# A helical minibinder for ribosome-binding factor A

The target is ribosome-binding factor A from Carboxydothermus hydrogenoformans.

Target sequence: MRVLASHKHERTAQAIKEAVAAIISREVKDPRLGFVSVTKVDLARDLSQAKIYISVYGSEEDKKNSFIALNSAKGFIKGELASRVRLRIMPELYFVEDPSIEYGARIMEILEGLKKEAGENESES

Starting binder sequence: SEEERRRREELLRRLRVFLERLRRAYELVDSIPISAEERRRVKEELREIIEEAEAKIENLEEQQ

Co-folded model of the target and the binder:
């Protein structure tokens, strides 16, 4: 029984992650929203809140604008989520920056290597 | 509106540059001295991001 309850919680969190990602990519039309990915969803066990972890590609300005857009669209996202995932209650959504450096740091290291290969580094050898 | 069109065109331009850099990074991963397992994981992740960027570009282009 505990194993089944744990799997249900994990499946619910995954369903929210997939639904929110689809809503953001296809239904949120705010021009302040850049290119973002939903990397993780932490769902409270009582369903009171869900932290939606967001990775934003681009500058700090792109990040700020994207979070403004996401927070502005929160009500719309909740409405769409309700029609896509069966939930006993609708959790409060919190859009948070992904603190993981694994994803961002790895990509940035590769991109920095690409810059050096292209000779984009200043003149010096 | 004109402002929305301008913002969409600018996002497209930046995203195309980003996509080009991702594709280049994908090619360069083969020359980085990392384990085969790490190489496989990085390439798969880059491929996923590349596909997402391509889809976003197509979606923005359809709005023009």
């Amino acid at each position: 029984m505990r194993v089944l309850a744990s799997h249900k919680h994990e499946r619910t969190a995954q369903a929210i992650k997939e639904a929110v990602a689809a809503i953001i990519s296809r239904e949120v039309k705010d021009p302040r929203l850049g290119f973002v990915s939903v990397t993780k969803v932490d769902l409270a066990r009582d369903l009171s809140q869900a932290k939606i972890y967001i990775s934003v590609y681009g500058s700090e300005e792109d990040k700020k604008n994207s979070f403004i857009a996401l927070n502005s669209a929160k009500g719309f996202i909740k409405g769409e989520l309700a029609s896509r995932v069966r939930l006993r209650i609708m959790p409060e959504l919190y859009f948070v920056e992904d603190p993981s450096i694994e994803y961002g740091a790895r990509i940035m290291e590769i991109l920095e290597g690409l810059k050096k290969e292209a000779g984009e580094n200043e003149s010096e050898s | 509106s004109e402002e929305e069109r301008r913002r969409r065109e600018e996002l497209l331009r930046r995203l195309r540059v980003f996509l080009e850099r991702l594709r280049r990074a994908y090619e360069l991963v083969d020359s980085i001295p990392i384990s085969a397992e790490e190489r496989r994981r990085v390439k798969e992740e880059l491929r996923e991001i590349i596909e997402e960027a391509e889809a976003k570009i197509e979606n923005l282009e359809e709005q023009q």

All structures and changes in binding described here are computational predictions, and none has been confirmed by measurement.

## The surfaces at target Arg26 and Asp62

Computationally, the binder carrying A55G binds far more favorably than the parent sequence, here the starting design. With Ala55 in its second helix, the binder has no reliably modelled position on the target. With Gly55 it settles into place, and the glycine just grazes target Ser25 and Arg26. The likely explanation is that the two helices approach too closely here to admit even a methyl group. A55G is carried forward.

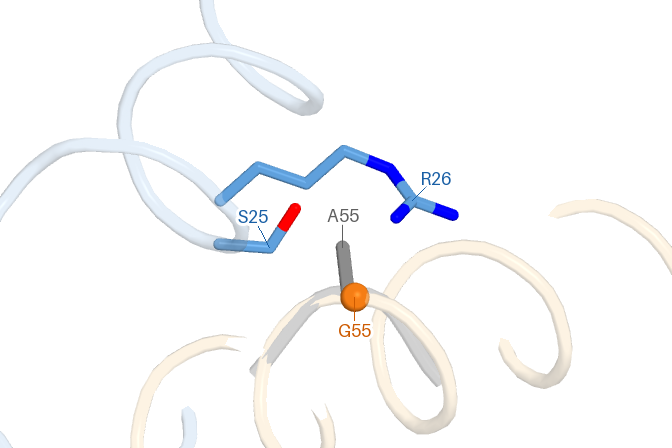
A55G beside target Ser25 and Arg26, with the old binder laid onto the new pose; the old side chain is gray, the new one orange and target residues blue. The close-ups each come from a single predicted structure, whose polar contacts are dashed; a bond that most other predictions lack is treated as absent in the text.

For the binder carrying R14Y, predicted association with the target is on par with the parent sequence. Arg14, in helix 1, forms a salt bridge with target Asp62, whereas the tyrosine only brushes target Tyr57. The charge pair appears dispensable, but the ring brings no net gain, and Arg14 stays.

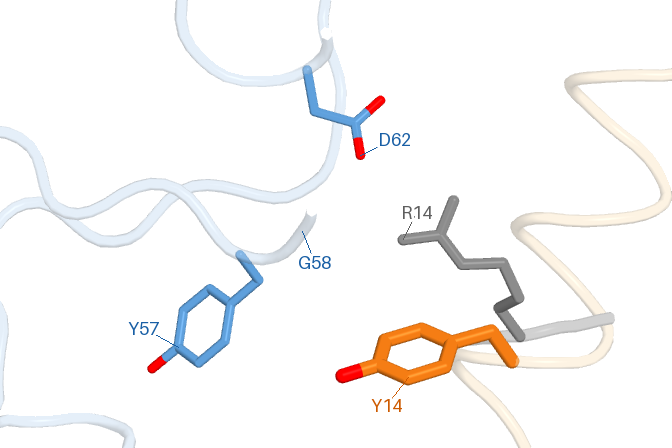
R14Y with target Tyr57, Gly58 and Asp62.

## Helix 2 along the target's strand and helices

The V42L/E52Q variant is predicted to be a better binder than the parent sequence. Both mutations lie in helix 2. Val42 rests against target Ile110, while Leu42 finds no lasting partner. Gln52 keeps the contacts of Glu52, lying against target Ala21, Phe35 and Ser37 and hydrogen bonding to Ser37 and the backbone of Val38.

The contacts do not explain the gain. A neutral amide may be cheaper to bury than a carboxylate, but neither mutation is tested alone, so neither can take the credit. Both join the parent sequence.

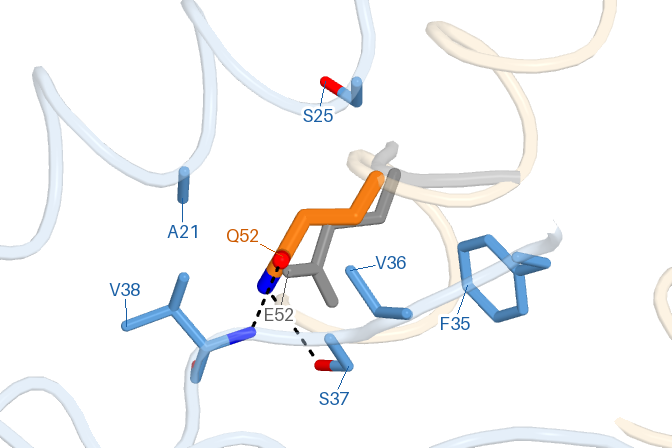
E52Q with target Ala21, Ser25 and Phe35 through Val38.

Q52R is expected to leave the binder holding the target far less tightly. The close fit and hydrogen bonds of Gln52 at the target's strand give way to a complex with no dependable arrangement. Arginine is longer and positively charged, and its side chain cannot accept hydrogen bonds, any of which could make it a poor fit here. Gln52 is retained.

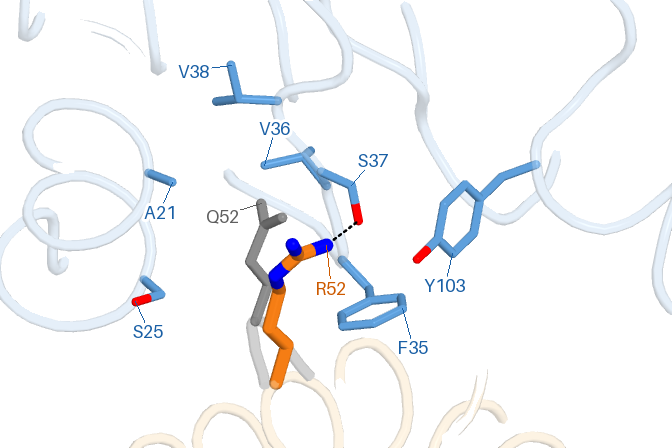
Q52R with target Ala21, Ser25, Phe35 through Val38, and Tyr103.

Given G55V, predicted binding drops sharply. Gly55 sits lightly against target Ser25 and Arg26, but with valine the model no longer places the binder with confidence, just as with the original alanine. A branched side chain presumably holds the helices apart, and the glycine stays.

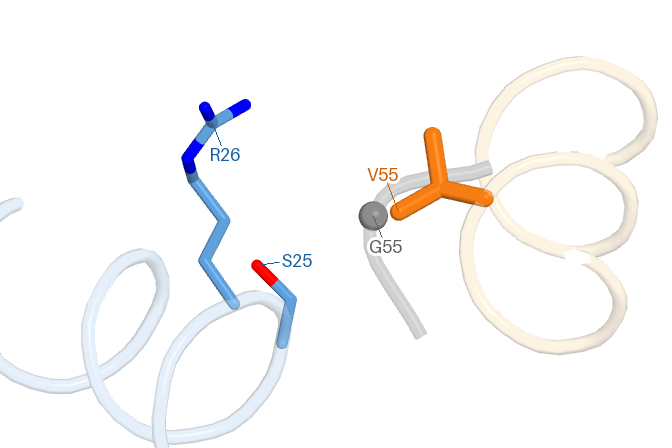
G55V with target Ser25 and Arg26.

In the calculations, the binder carrying E45I binds comparably to the parent sequence. Glu45 in helix 2 pairs with target Arg106, while isoleucine leans on target Tyr103 instead. A nonpolar contact may roughly compensate for the lost salt bridge. The mutation is not adopted.

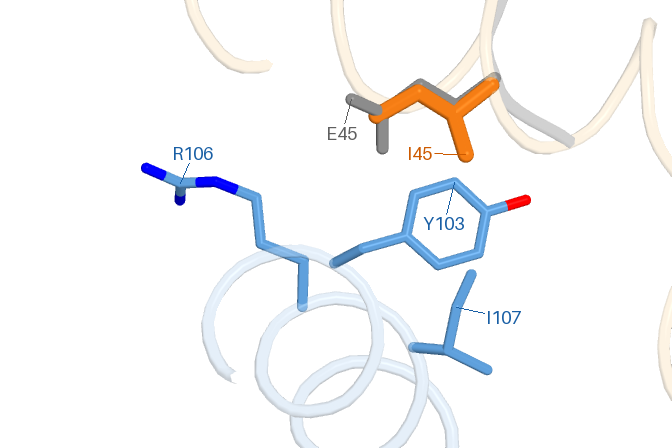
E45I with target Tyr103, Arg106 and Ile107.

## The aromatic patch and the surrounding contacts

For the binder carrying R8F/F18L, modelled association is disfavored relative to the parent sequence. Both positions are in helix 1, and neither arginine nor phenylalanine at position 8 touches the target consistently. Phe18 lies against target Phe35 and Tyr57, whereas the smaller leucine reaches only Phe35. The cost could come from that lost contact or from an unpartnered aromatic ring at position 8, and this variant cannot separate the two. Neither mutation is kept.

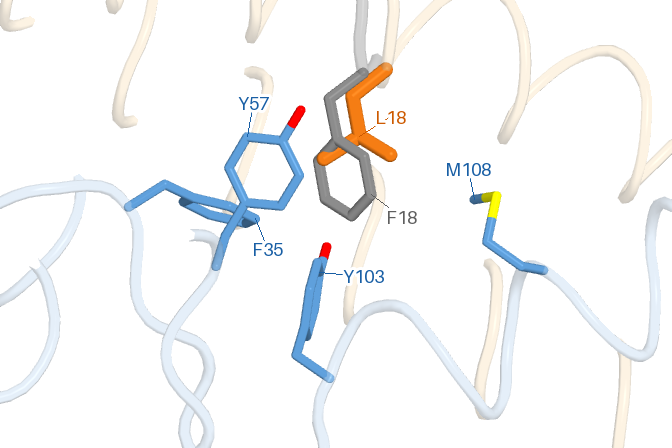
F18L, from R8F/F18L, with target Phe35, Tyr57, Tyr103 and Met108.

The R21L/E48D variant looks, in the model, like neither a better nor a worse binder than the parent sequence. Arg21 in helix 1 has no regular partner, and leucine there gains a contact with target Leu111. In helix 2, Asp48 preserves the salt bridge from Glu48 to target Lys17 despite its shorter reach. The added hydrophobic contact brings no evident benefit in this pairing, and the parent sequence stands.

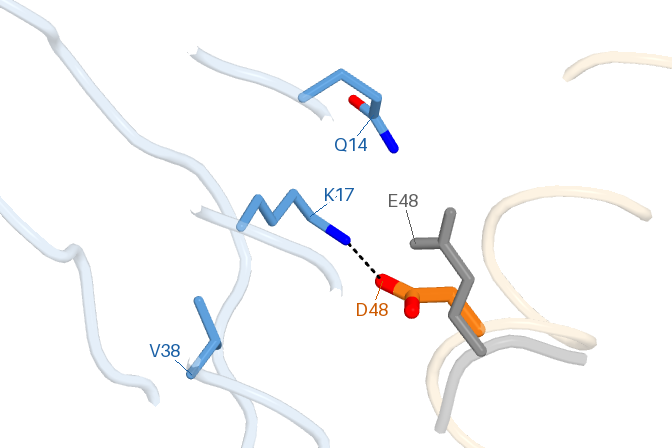
E48D, from R21L/E48D, with target Gln14, Lys17 and Val38.

G55D is predicted to leave the binder far less tightly bound. Where Gly55 only skims target Ser25 and Arg26, aspartate presses on both and forms a salt bridge with Arg26. These contacts look attractive, yet alanine, valine and aspartate all fare much worse than glycine. The simplest inference is that close approach matters more here than anything these side chains add. Gly55 remains.

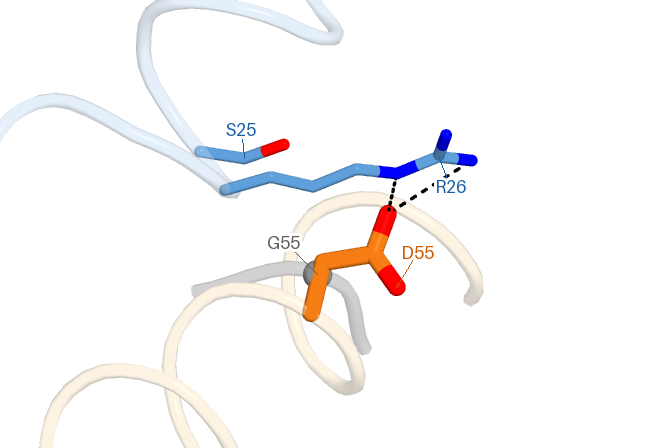
G55D with target Ser25 and Arg26.

With I32M/E48D, computed binding stays level. Ile32, in the binder's connecting loop, touches target Leu114, and methionine shifts that contact to target Ile110. Asp48 again keeps the salt bridge to target Lys17. Elsewhere, binder Gln52 loses its contact with target Phe35 and its hydrogen bond to Ser37, so those two interactions do not seem indispensable. Neither mutation is carried forward.

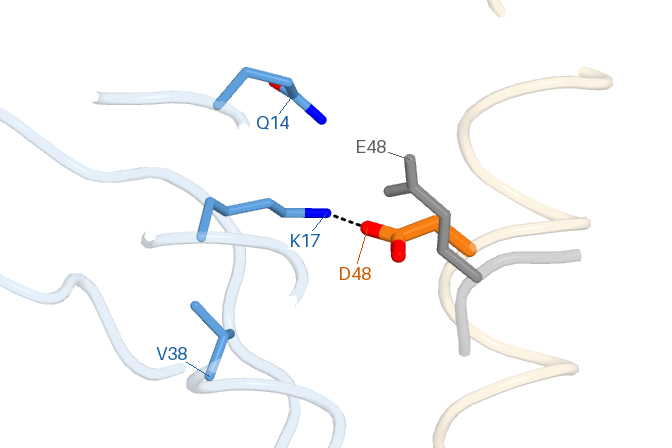
E48D, from I32M/E48D, with target Gln14, Lys17 and Val38.

Computationally, the binder carrying F18L alone binds about as well as the parent sequence. As before, leucine keeps the contact with target Phe35 and gives up the one with Tyr57. An aromatic ring is therefore apparently not required at position 18, and the decline with R8F/F18L points toward R8F or the combination. Phe18 stays.

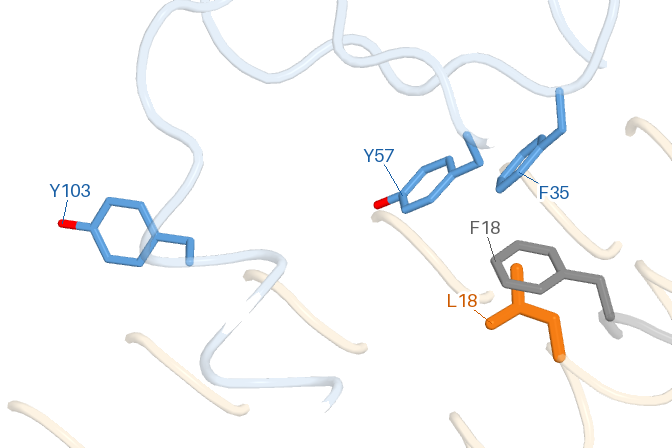
F18L with target Phe35, Tyr57 and Tyr103.

For the binder carrying R14M, association is predicted to match that of the parent sequence. In the current parent, Arg14 lies along target Tyr57 as well as pairing with Asp62. Methionine maintains neither contact, and binder Gln52 also loses touch with target Phe35. Together with R14Y, this suggests that the salt bridge contributes little, perhaps because water solvates the separated charges well. Arg14 is retained.

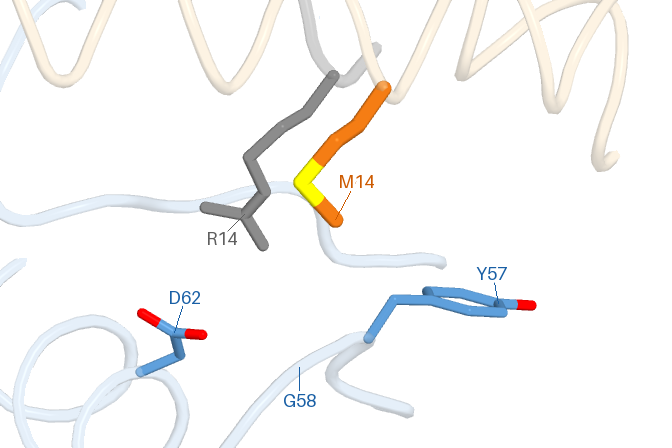
R14M with target Tyr57, Gly58 and Asp62.

## The target's loop and adjoining strand

The R7I/Q52M variant looks computationally like a worse binder than the parent sequence. Arg7 in helix 1 has no persistent contact, and isoleucine only just reaches target Pro31. Met52 keeps the packing of Gln52 on target Ala21, Phe35 and Ser37 and extends it to Ser25 and Val38, but loses the hydrogen bonds to Ser37 and the Val38 backbone. Covering those polar groups without a partner is a plausible cost, although R7I may contribute. Both mutations are set aside.

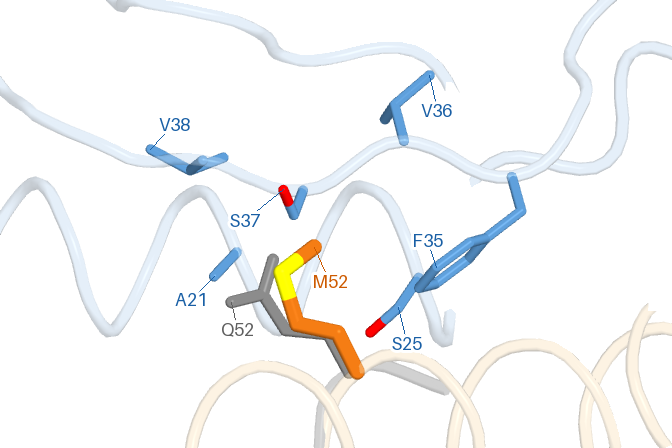
Q52M, from R7I/Q52M, with target Ala21, Ser25 and Phe35 through Val38.

E4D is expected to leave the binder holding the target just as tightly. Near the start of helix 1, glutamate and aspartate both rest on target Pro31. The charge and the contact are conserved, so the missing methylene seems unimportant. Glu4 stays.

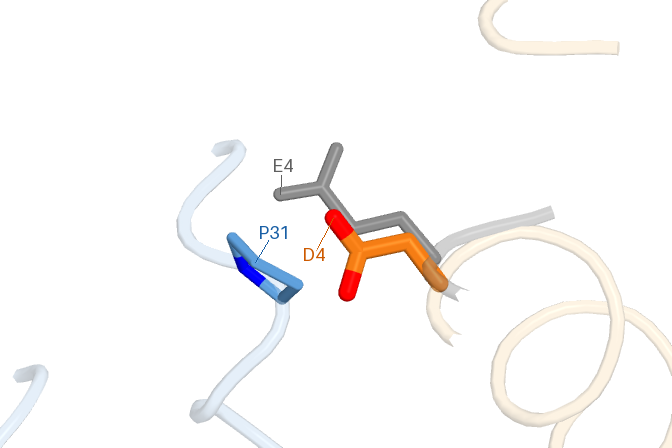
E4D with target Pro31.

Given R21Q, predicted binding holds steady. Neither arginine nor glutamine at this helix 1 position engages the target in a sustained way. Along with R21L/E48D, this suggests a tolerant site whose positive charge matters little. The parent sequence is unchanged.

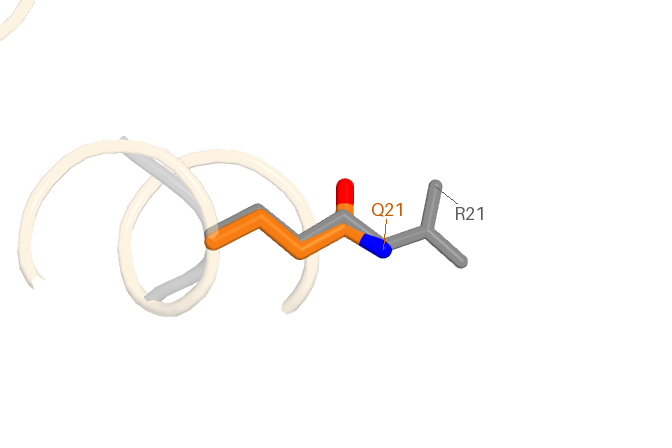
R21Q, with no target residue close enough to be drawn.

In the calculations, the binder carrying R8F/L15V binds unfavorably compared with the parent sequence. Unlike Arg8, Phe8 reaches target Pro31 in this variant. Val15 still touches target Phe35, as Leu15 does, but binder Gln52 loses its Phe35 contact and its hydrogen bond to Ser37.

Valine is smaller than leucine and less suited to a helix, which could loosen the fit. However, R8F appears in two weakened variants and is never tested alone, so the cause remains open. Neither mutation is kept.

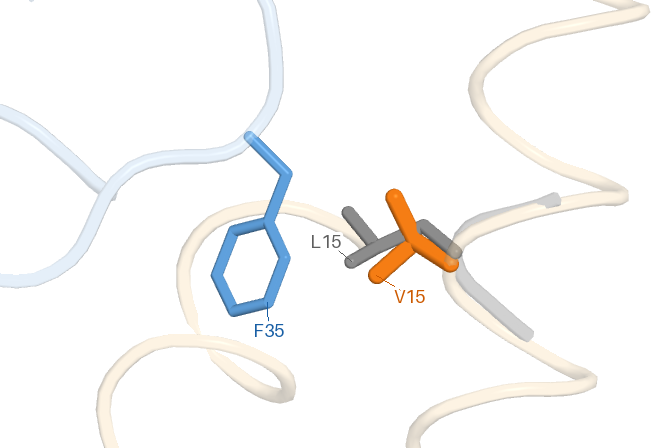
L15V, from R8F/L15V, with target Phe35.

For the binder carrying N59G, predicted association is strongly disfavored relative to the parent sequence. Asn59, in helix 2, hydrogen bonds to the backbone of target Ser25, Arg26 and Val28, as well as to Lys29, and lies against Arg26. Glycine leaves only faint contact with Arg26 and Lys29. The amide seems to cap the end of a target helix, satisfying backbone groups that the helix itself leaves unpaired. Losing this network probably explains the decline, though glycine may also destabilize the binder's helix. Asn59 is retained.

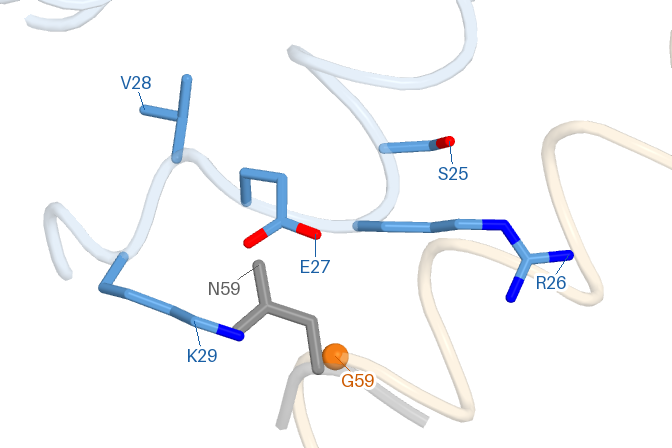
N59G with target Ser25 through Lys29.

## The interface as a whole

The best design overall carries V42L/E52Q/A55G. It has a confidently modelled interface and is predicted to bind far better than the starting design.

Final binder sequence: SEEERRRREELLRRLRVFLERLRRAYELVDSIPISAEERRRLKEELREIIEQAEGKIENLEEQQ

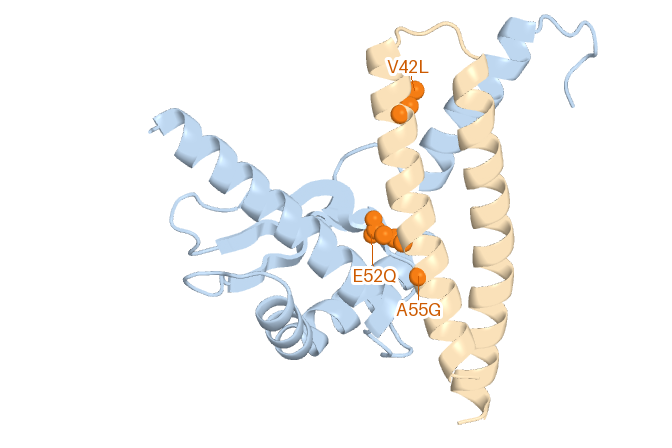
The whole final complex, with the target pale blue, the binder pale orange and the side chains that differ from the start shown as orange spheres.

The predictions favor a binder whose second helix lies close to the target and satisfies its exposed backbone. They call most clearly for glycine at binder position 55, opposite target Ser25 and Arg26, and asparagine at 59, where that target helix ends. At 52 they favor glutamine, a neutral side chain able to hydrogen bond to the target's strand at Ser37 and Val38.

Target Phe35 is the nonpolar center of the modelled interface, contacted by binder Leu15, Phe18, Ile49, Gln52, Ala53 and Lys56, the last of which also hydrogen bonds to the backbone of target Leu33 and Gly34. Position 18 accepts leucine as well as phenylalanine. Binder positions 4, 14, 21, 32, 45 and 48 tolerate the substitutions tried, and the salt bridges from 14 and 45 appear optional.

The predictions argue against adding a side chain at 55, even one that forms a salt bridge, against arginine at 52, and against removing the amide at 59. Phenylalanine at 8, valine at 15, isoleucine at 7 and methionine at 52 warrant caution, although each is seen only alongside another mutation.